# Nanobody recognition of a toluene monooxygenase surface

This site on toluene monooxygenase from Pseudonocardiaceae posed a problem of mixed chemistry. Exposed leucines, valines and prolines lay among backbone groups, amides and charged side chains. A binder had to cover the nonpolar surface while compensating the polar groups for the water they lost.

Target sequence, possibly one domain of the protein: MTDVTHEPQLVPLNGIFADDYSQLLIPVMSDDTLAVVAEKIAHHSEGKRVRKRDKAKVVYHEGRKVPMHLTVAEAGIGPLDHVRVDYED

Starting nanobody (VHH): EVQLVESGGGLVQPGGSLRLSCAASGRTDSINVLGWYRQAPGKGRELVAGIKRNSPTTGYADSVKGRFTISRDNAKNTLYLQMNSLRPEDTAVYYCAFGVYPTPGGRIRSYKYWGQGTLVTVSS

Predicted complex (target, then binder):
Amino acid sequence: MTDVTHEPQLVPLNGIFADDYSQLLIPVMSDDTLAVVAEKIAHHSEGKRVRKRDKAKVVYHEGRKVPMHLTVAEAGIGPLDHVRVDYED
Amino acid sequence: EVQLVESGGGLVQPGGSLRLSCAASGRTDSINVLGWYRQAPGKGRELVAGIKRNSPTTGYADSVKGRFTISRDNAKNTLYLQMNSLRPEDTAVYYCAFGVYPTPGGRIRSYKYWGQGTLVTVSS
């Protein structure tokens, strides 16, 4: 099994975007950056239930802001973890 | 090794209900996430619902939230999916998956055990 330790895997997350009233199960990949994760989570409600803003997005995991350049794996985000995405102030 | 056997699929009219079961056998002590996936004709396999093995934490895809309920019985090594208010777009082969995810900071490896699938057809 040569590259099994680094192969991307699907990580299901419980994602919440801004003031959206519902968390949703969102498939991301372990090698997605949090910037990509933020857009995957926002996709379901931005411009719909949540007003789109011209601001960068930030990601929170376990109550702390996570650097956006990290991958899901590097950030230690596991399956079914709760991940909140919001616009930067 | 883990072997998974799905059951409970079938033909049902729109608005109907089905309950899928997934019985696991073998060594399951390292399994930490359980899930249901589905694959409709001509489409890729998609995530439907997930549940942690050792907590009540669940999650649902937008398309099924409010209609489907995932549950498990750890004593019986069995995963369930209660599907209510079924629609034609729910027609798919449904697969259970039992997964092992490494601890944070460790190596990441795809550890999923899959069943052979059970067909759900929703048609008037």
């Amino acid at each position: 099994m040569t590259d099994v330790t680094h192969e991307p895997q699907l990580v299901p997350l419980n994602g919440i975007f801004a003031d959206d009233y519902s968390q949703l199960l969102i498939p991301v990949m372990s090698d997605d950056t949090l910037a990509v994760v933020a857009e995957k989570i926002a996709h379901h409600s931005e411009g719909k239930r949540v007003r789109k803003r011209d601001k960068a997005k930030v990601v929170y995991h376990e109550g702390r802001k996570v650097p956006m350049h990290l991958t899901v794996a590097e950030a230690g985000i596991g399956p079914l973890d709760h991940v909140r995405v919001d616009y930067e102030d | 090794e883990v072997q998974l056997v799905e059951s409970g699929g079938g033909l049902v009219q729109p608005g109907g209900s089905l309950r899928l079961s997934c019985a696991a056998s073998g060594r399951t002590d390292s399994i930490n996430v359980l899930g249901w996936y589905r694959q409709a004709p001509g489409k890729g396999r998609e995530l439907v619902a997930g549940i942690k093995r050792n907590s009540p934490t669940t999650g649902y895809a937008d398309s099924v939230k409010g209609r489907f309920t995932i549950s498990r019985d750890n004593a019986k090594n069995t995963l369930y999916l209660q599907m209510n208010s079924l629609r034609p777009e729910d027609t798919a082969v449904y697969y259970c998956a039992f997964g092992v995810y490494p601890t944070p900071g460790g190596r990441i490896r795809s550890y999923k055990y899959w069943g052979q699938g059970t067909l759900v057809t929703v048609s008037s």

All structures, and all gains or losses in binding, came from computation rather than measurement. Numbering ran sequentially along each chain, not by an antibody scheme. Mutations were always in the nanobody, and each mutant was made from and compared with the best design so far, called the reference.

In the starting model, nanobody framework residue Leu47 rested on target Pro12, Leu25 and Pro27, while framework Tyr60 formed a backbone hydrogen bond with target Leu25. The nanobody's Val33 (CDR1) and Lys52 (CDR2) met the target loop spanning Pro79 to Asp81, and CDR3 reached toward the target's amino terminus.

## CDR3 and the target's amino-terminal stretch

The predicted affinity of G50D + S110D trailed far behind that of the reference, the starting design. Gly50 in CDR2 had grazed target Leu25 and Leu80, and Ser110 in CDR3 had lain against target Gln9. The mutant could not be placed reliably. A carboxylate beside two leucines would be costly to desolvate, although either aspartate could have been responsible.

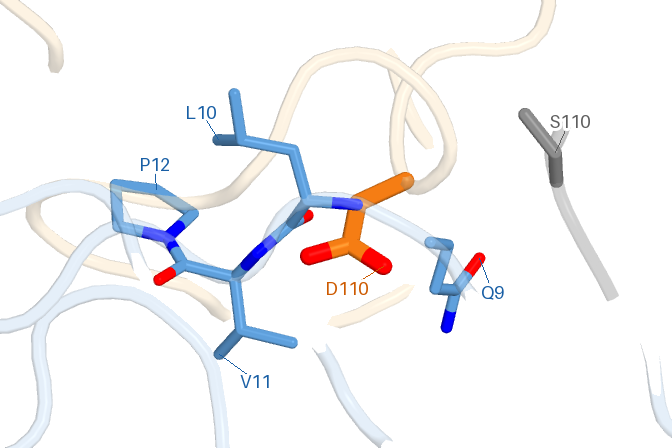
S110D is overlaid on the earlier pose near target Gln9 to Pro12, with the old side chain gray, the new one orange and target residues blue. Here and below, any dashes link polar atoms that lie close in one sampled model; the text counts only contacts that most of the models share.

The predicted change in binding for Y101R + I108T, both in CDR3, was a decrease. Tyr101 had hydrogen-bonded to the backbone of target Leu10 and covered Val11 and Pro79. In a shifted pose, Arg101 instead formed a salt bridge with target Asp81, bonded to the Gly76 backbone and lay on Gly78. Thr108 gave up the isoleucine's contacts with target Ser30 and Ala73, only brushing Thr5 and His6. The new polar interactions apparently did not repay the lost packing.

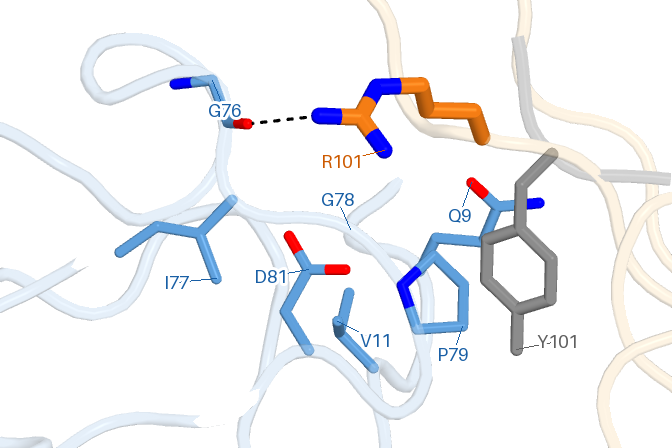
Y101R is shown with target Val11, Gly76, Gly78, Pro79 and Asp81.

The modelled interaction benefited from R107Y + R109A, which became the reference. In CDR3, Arg107 had lacked a lasting partner, whereas Tyr107 lay on target Thr5 and hydrogen-bonded to its backbone. Ala109 surrendered the arginine's contact with target Val4 and just reached Gln9. The pose moved: nanobody Tyr101 lost its bond to target Leu10 but gained Gly78, and nanobody Tyr111 settled on target Leu10 and Pro12. Broader packing plausibly explained the gain, though neither mutation was isolated.

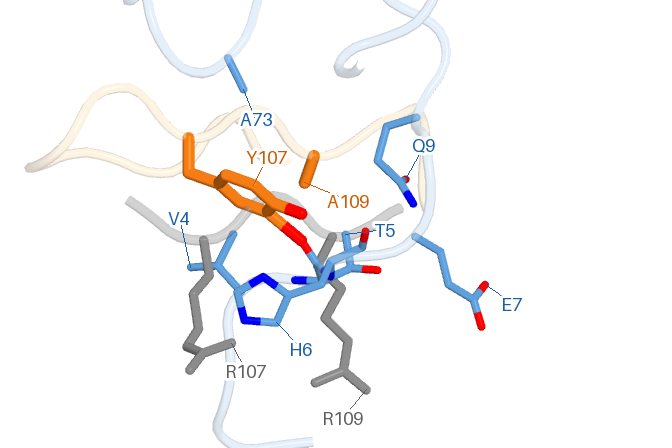
R107Y + R109A is shown near target Val4, Thr5 and Gln9, with the old binder superposed on the new pose.

## CDR2 near target Asn14, and the flank of CDR3

G59Y + Y107T was expected to make binding much weaker, and it yielded no credible pose. Gly59 in CDR2 had made glancing contact with target Asn14 and Leu25, immediately beside the nanobody's Tyr60. A ring there may have crowded the backbone pairing, but the mutant also lost the Tyr107 ring that had engaged target Thr5.

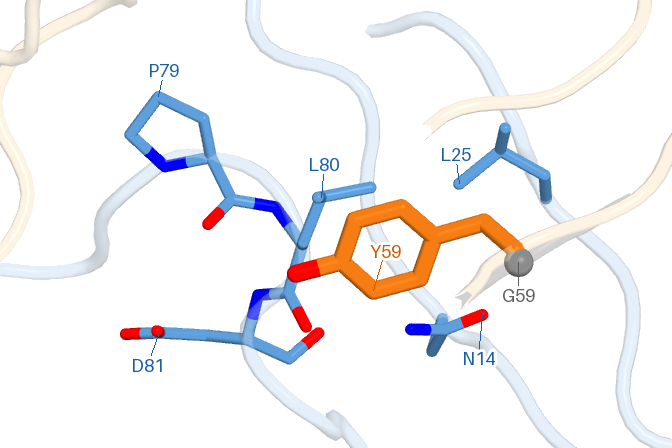
G59Y is overlaid on the earlier pose near target Asn14, Leu25 and Leu80.

The computed affinity of Y107R + Y111N fell below that of the reference. Arg107 merely skimmed target Thr5 and His6, without the tyrosine's hydrogen bond. Asn111, also in CDR3, kept none of the packing on target Leu10 and Pro12, and nanobody Tyr101 left target Gly78. Polar replacements seemed poor substitutes for two rings lying across the target.

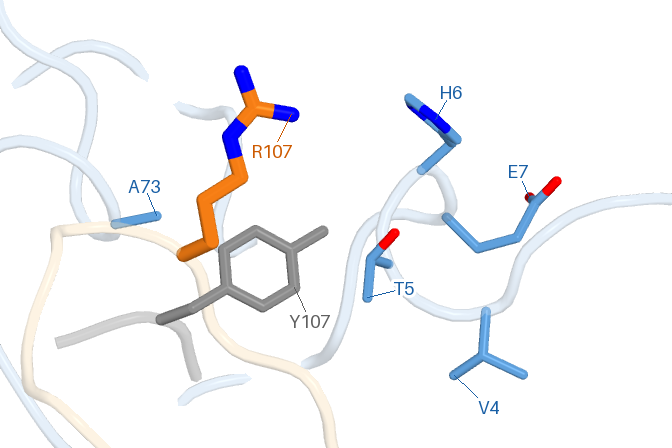
Y107R is shown with target Val4, Thr5, His6 and Glu7.

For T58K + I108L, the predicted change was an increase in binding, and this mutant became the reference. In CDR2, Lys58 lost the threonine's backbone hydrogen bond to target Asn14, retaining light contact with Asn14 and Gln23. Ile108 had by then been nestled among target Val11, Val72, Ala73 and Ile77 to Pro79, whereas Leu108 rested on His6. Nanobody Tyr101 left target Gly78 but recovered its bond to Leu10. That bond may have helped, but the contacts did not readily explain the gain.

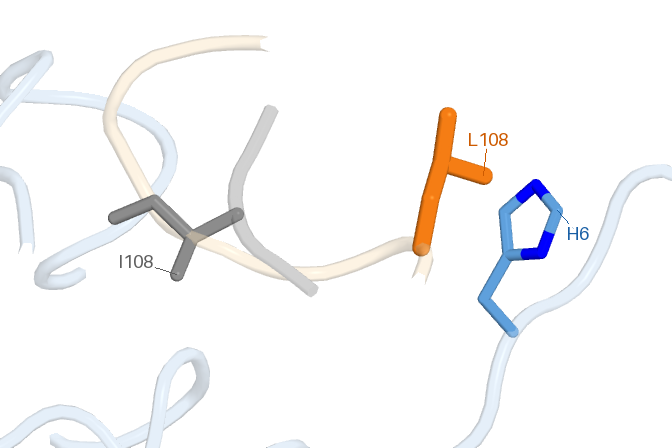
I108L is shown beside target His6, with the old binder superposed on the new pose.

The modelled interaction suffered severely with T57N + Y107R. Thr57 in CDR2 had lightly touched target Asn14, Leu80 and His82, and Asn57 kept only the last two. Tyr107, by now only skirting target His6, Gln9 and Ser30, gave way to an arginine that grazed Thr5. Such faint contacts did not account for so large a loss.

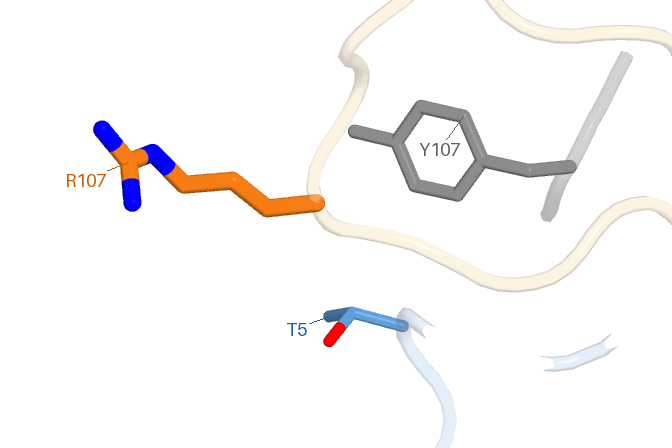
Y107R is shown near target Thr5, with the old binder superposed on the new pose.

There was reason to expect far weaker binding from G59Y + G106E. No dependable pose emerged. Gly106 in CDR3 had held no regular target contact, although replacing a glycine can restrict a loop's shape. A second large loss with tyrosine at position 59 strengthened the suspicion that there was little room beside target Asn14 and Leu25.

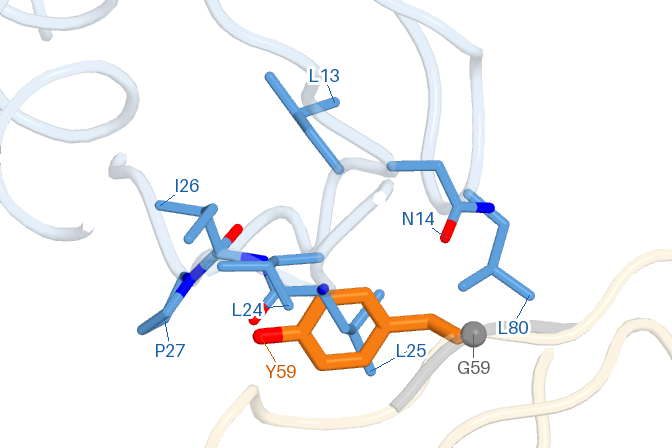
G59Y is overlaid on the earlier pose near target Asn14, Leu24, Leu25 and Ile26.

## The loop around target Pro79

The predicted affinity of V33F + K58D lay far below that of the reference. Phe33 contacted target Pro79 just as the valine had, and Asp58 restored the backbone bond to target Asn14, so the contacts offered no clear cause. Excess bulk against the proline, or the charge reversal on a rather acidic target, could have contributed.

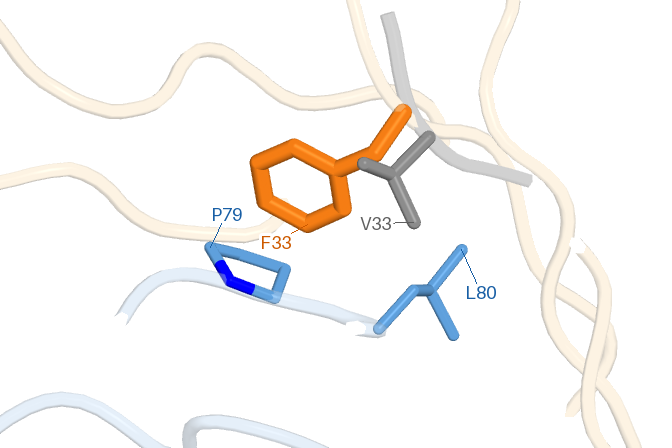
V33F is shown against target Pro79 and Leu80.

For Y101S + L108W, the calculated change in binding was a large decrease. Ser101 lost both the hydrogen bond to target Leu10 and the packing on Pro79. Trp108 reached target Pro79, where the leucine had contacted His6. Covering the proline from another position evidently did not replace a tyrosine that linked two target segments.

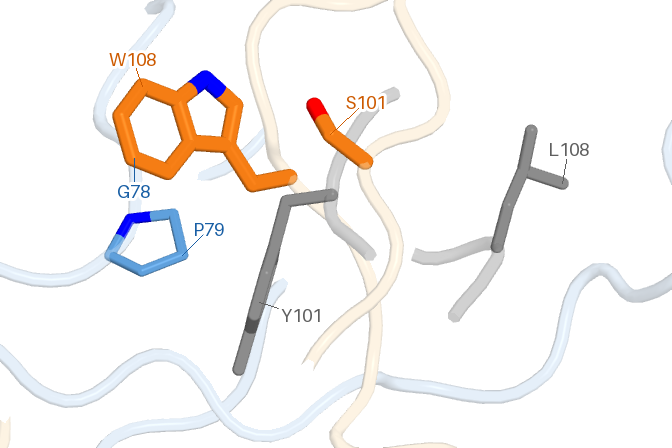
Y101S + L108W is shown near target Gly78 and Pro79, with the old binder superposed on the new pose.

The predicted interaction was weakened by V33A + P104S. Ala33 still met target Pro79, but with less nonpolar surface to offer. In CDR3, Pro104 had rested on target Gly76, while Ser104 made no persistent contact. Either loss of packing could have mattered.

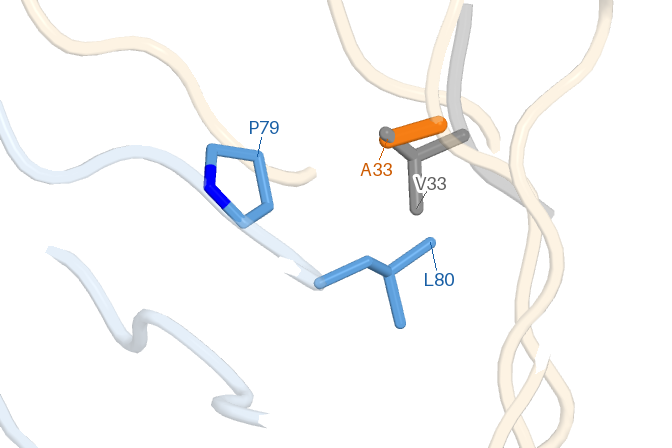
V33A is shown against target Pro79 and Leu80.

G59S + Y101F was expected to weaken binding greatly, and its pose was uncertain. Phenylalanine kept the ring that had covered target Pro79 but lacked the hydroxyl, the likely partner of the target's Leu10 backbone. Even serine may have been too large beside target Asn14 and Leu25, though the two effects could not be separated.

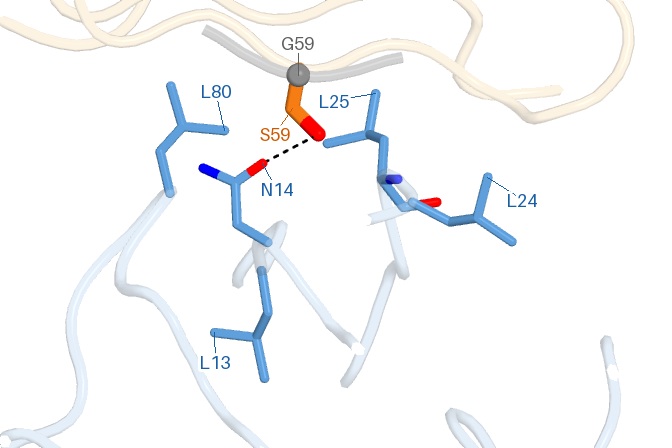
G59S is overlaid on the earlier pose near target Asn14, Leu25 and Leu80.

## Along CDR3 and the edge of CDR2

The computed affinity of G99M + P104S roughly equalled that of the reference, which was retained. Neither glycine nor methionine at CDR3 position 99 engaged the target consistently. Ser104 again lost target Gly76, while nanobody Tyr111 gained contact with target Thr2. This pointed to V33A as the likelier cause of the loss with V33A + P104S, unless Met99 compensated here.

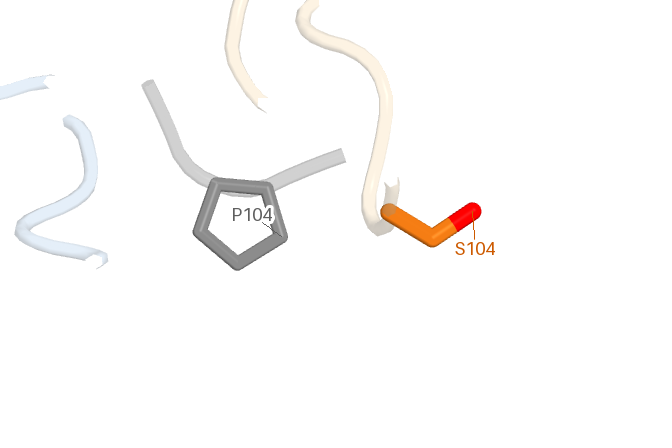
P104S is shown with the old binder superposed on the new pose and no target residue close enough to draw.

The predicted effect of Y101V + P104H on binding was a decrease. Val101 preserved contact with target Pro79 but could not bond to Leu10. His104 lost target Gly76, while nanobody Leu108 picked up Pro79. Nonpolar contact alone at position 101 appeared insufficient.

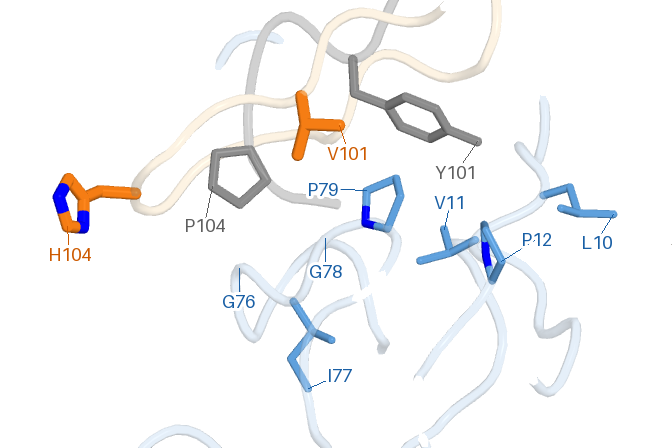
Y101V + P104H is shown with target Leu10, Val11, Gly76 and Pro79.

The modelled interaction also suffered with L108A + Y111F. Ala108 contacted target Gln9, where the leucine had met His6. Phe111 covered target Leu10 as well as the tyrosine's Pro12, and nanobody Ala109 gained target Pro79. However, nanobody Tyr101 lost its bond to target Leu10, suggesting that nearby mutations could disturb it indirectly.

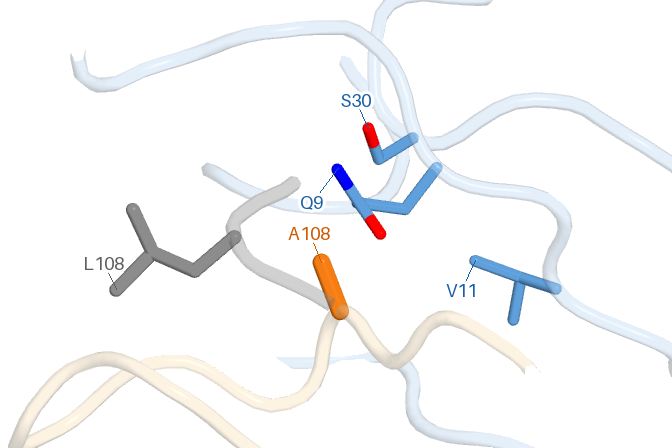
L108A is shown near target Gln9, Val11 and Ser30, with the old binder superposed on the new pose.

There was reason to expect stronger binding from T57I + G99A, which became the reference. Ile57 had the same marginal contacts as the threonine, with target Asn14, Leu80 and His82, and Ala99 remained without a steady partner. The contacts left the gain unexplained. A more hydrophobic neighbour for target Leu80 or a stiffer CDR3 base were both possible reasons.

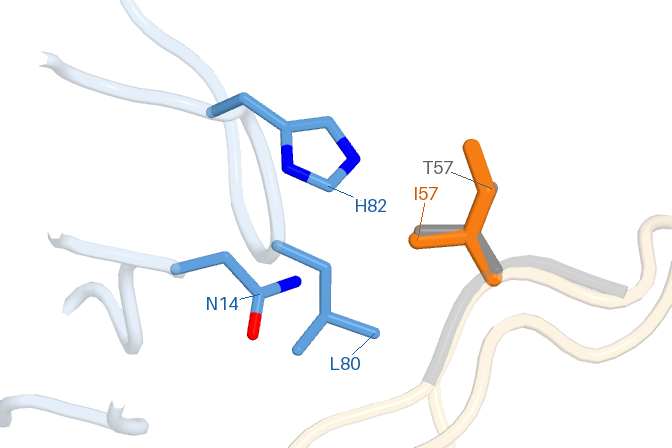
T57I is shown with target Asn14, Leu80 and His82.

## What the target asked of a binder

The best design carried T57I + T58K + G99A + R107Y + I108L + R109A. It had a confidently modelled interface and was predicted to bind far better than the starting nanobody.

Final sequence: EVQLVESGGGLVQPGGSLRLSCAASGRTDSINVLGWYRQAPGKGRELVAGIKRNSPIKGYADSVKGRFTISRDNAKNTLYLQMNSLRPEDTAVYYCAFAVYPTPGGYLASYKYWGQGTLVTVSS

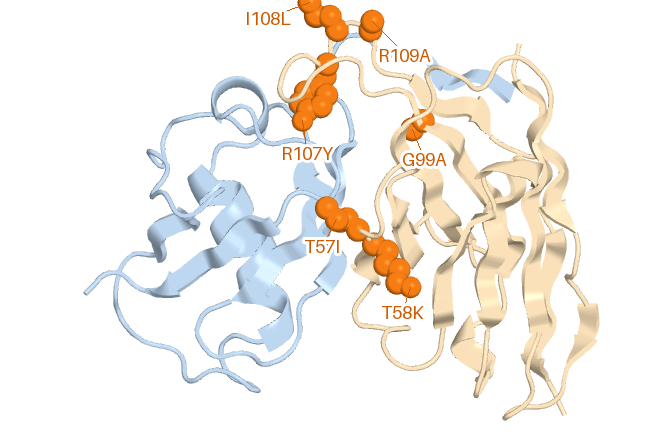
The final complex is shown with the target pale blue, the binder pale orange and the side chains that differ from the start as orange spheres.

The predictions favored two CDR3 tyrosines, each combining ring packing with a hydrogen bond to target backbone. Nanobody Tyr101 linked target Leu10 and Pro79. In the final model, nanobody Tyr107 covered target Gln9, Val11, Ser30 and Ala73 and bonded to Ile77, although its partners had varied between designs. Every mutant that replaced either tyrosine was predicted to bind more weakly.

The framework supplied contacts present at both start and finish, though never tested by mutation: Leu47 on target Pro12, Leu25 and Pro27, Tyr60 paired with target Leu25, Asp62 on target Leu24, and Lys65 bonded to the target's Gln23 backbone. Nanobody Lys52 likewise stayed on target Leu80, and Ser110 on target Gln9.

Elsewhere on the nanobody, the predictions favored a medium-sized aliphatic residue at 33 against target Pro79, hydrophobic side chains at 57 and 108, and glycine at 50 and 59. They argued against any side chain at 59, arginine in place of the tyrosines, and added acidic residues. Because mutations always came in pairs, these preferences remained inferences, firmest where several mutants agreed.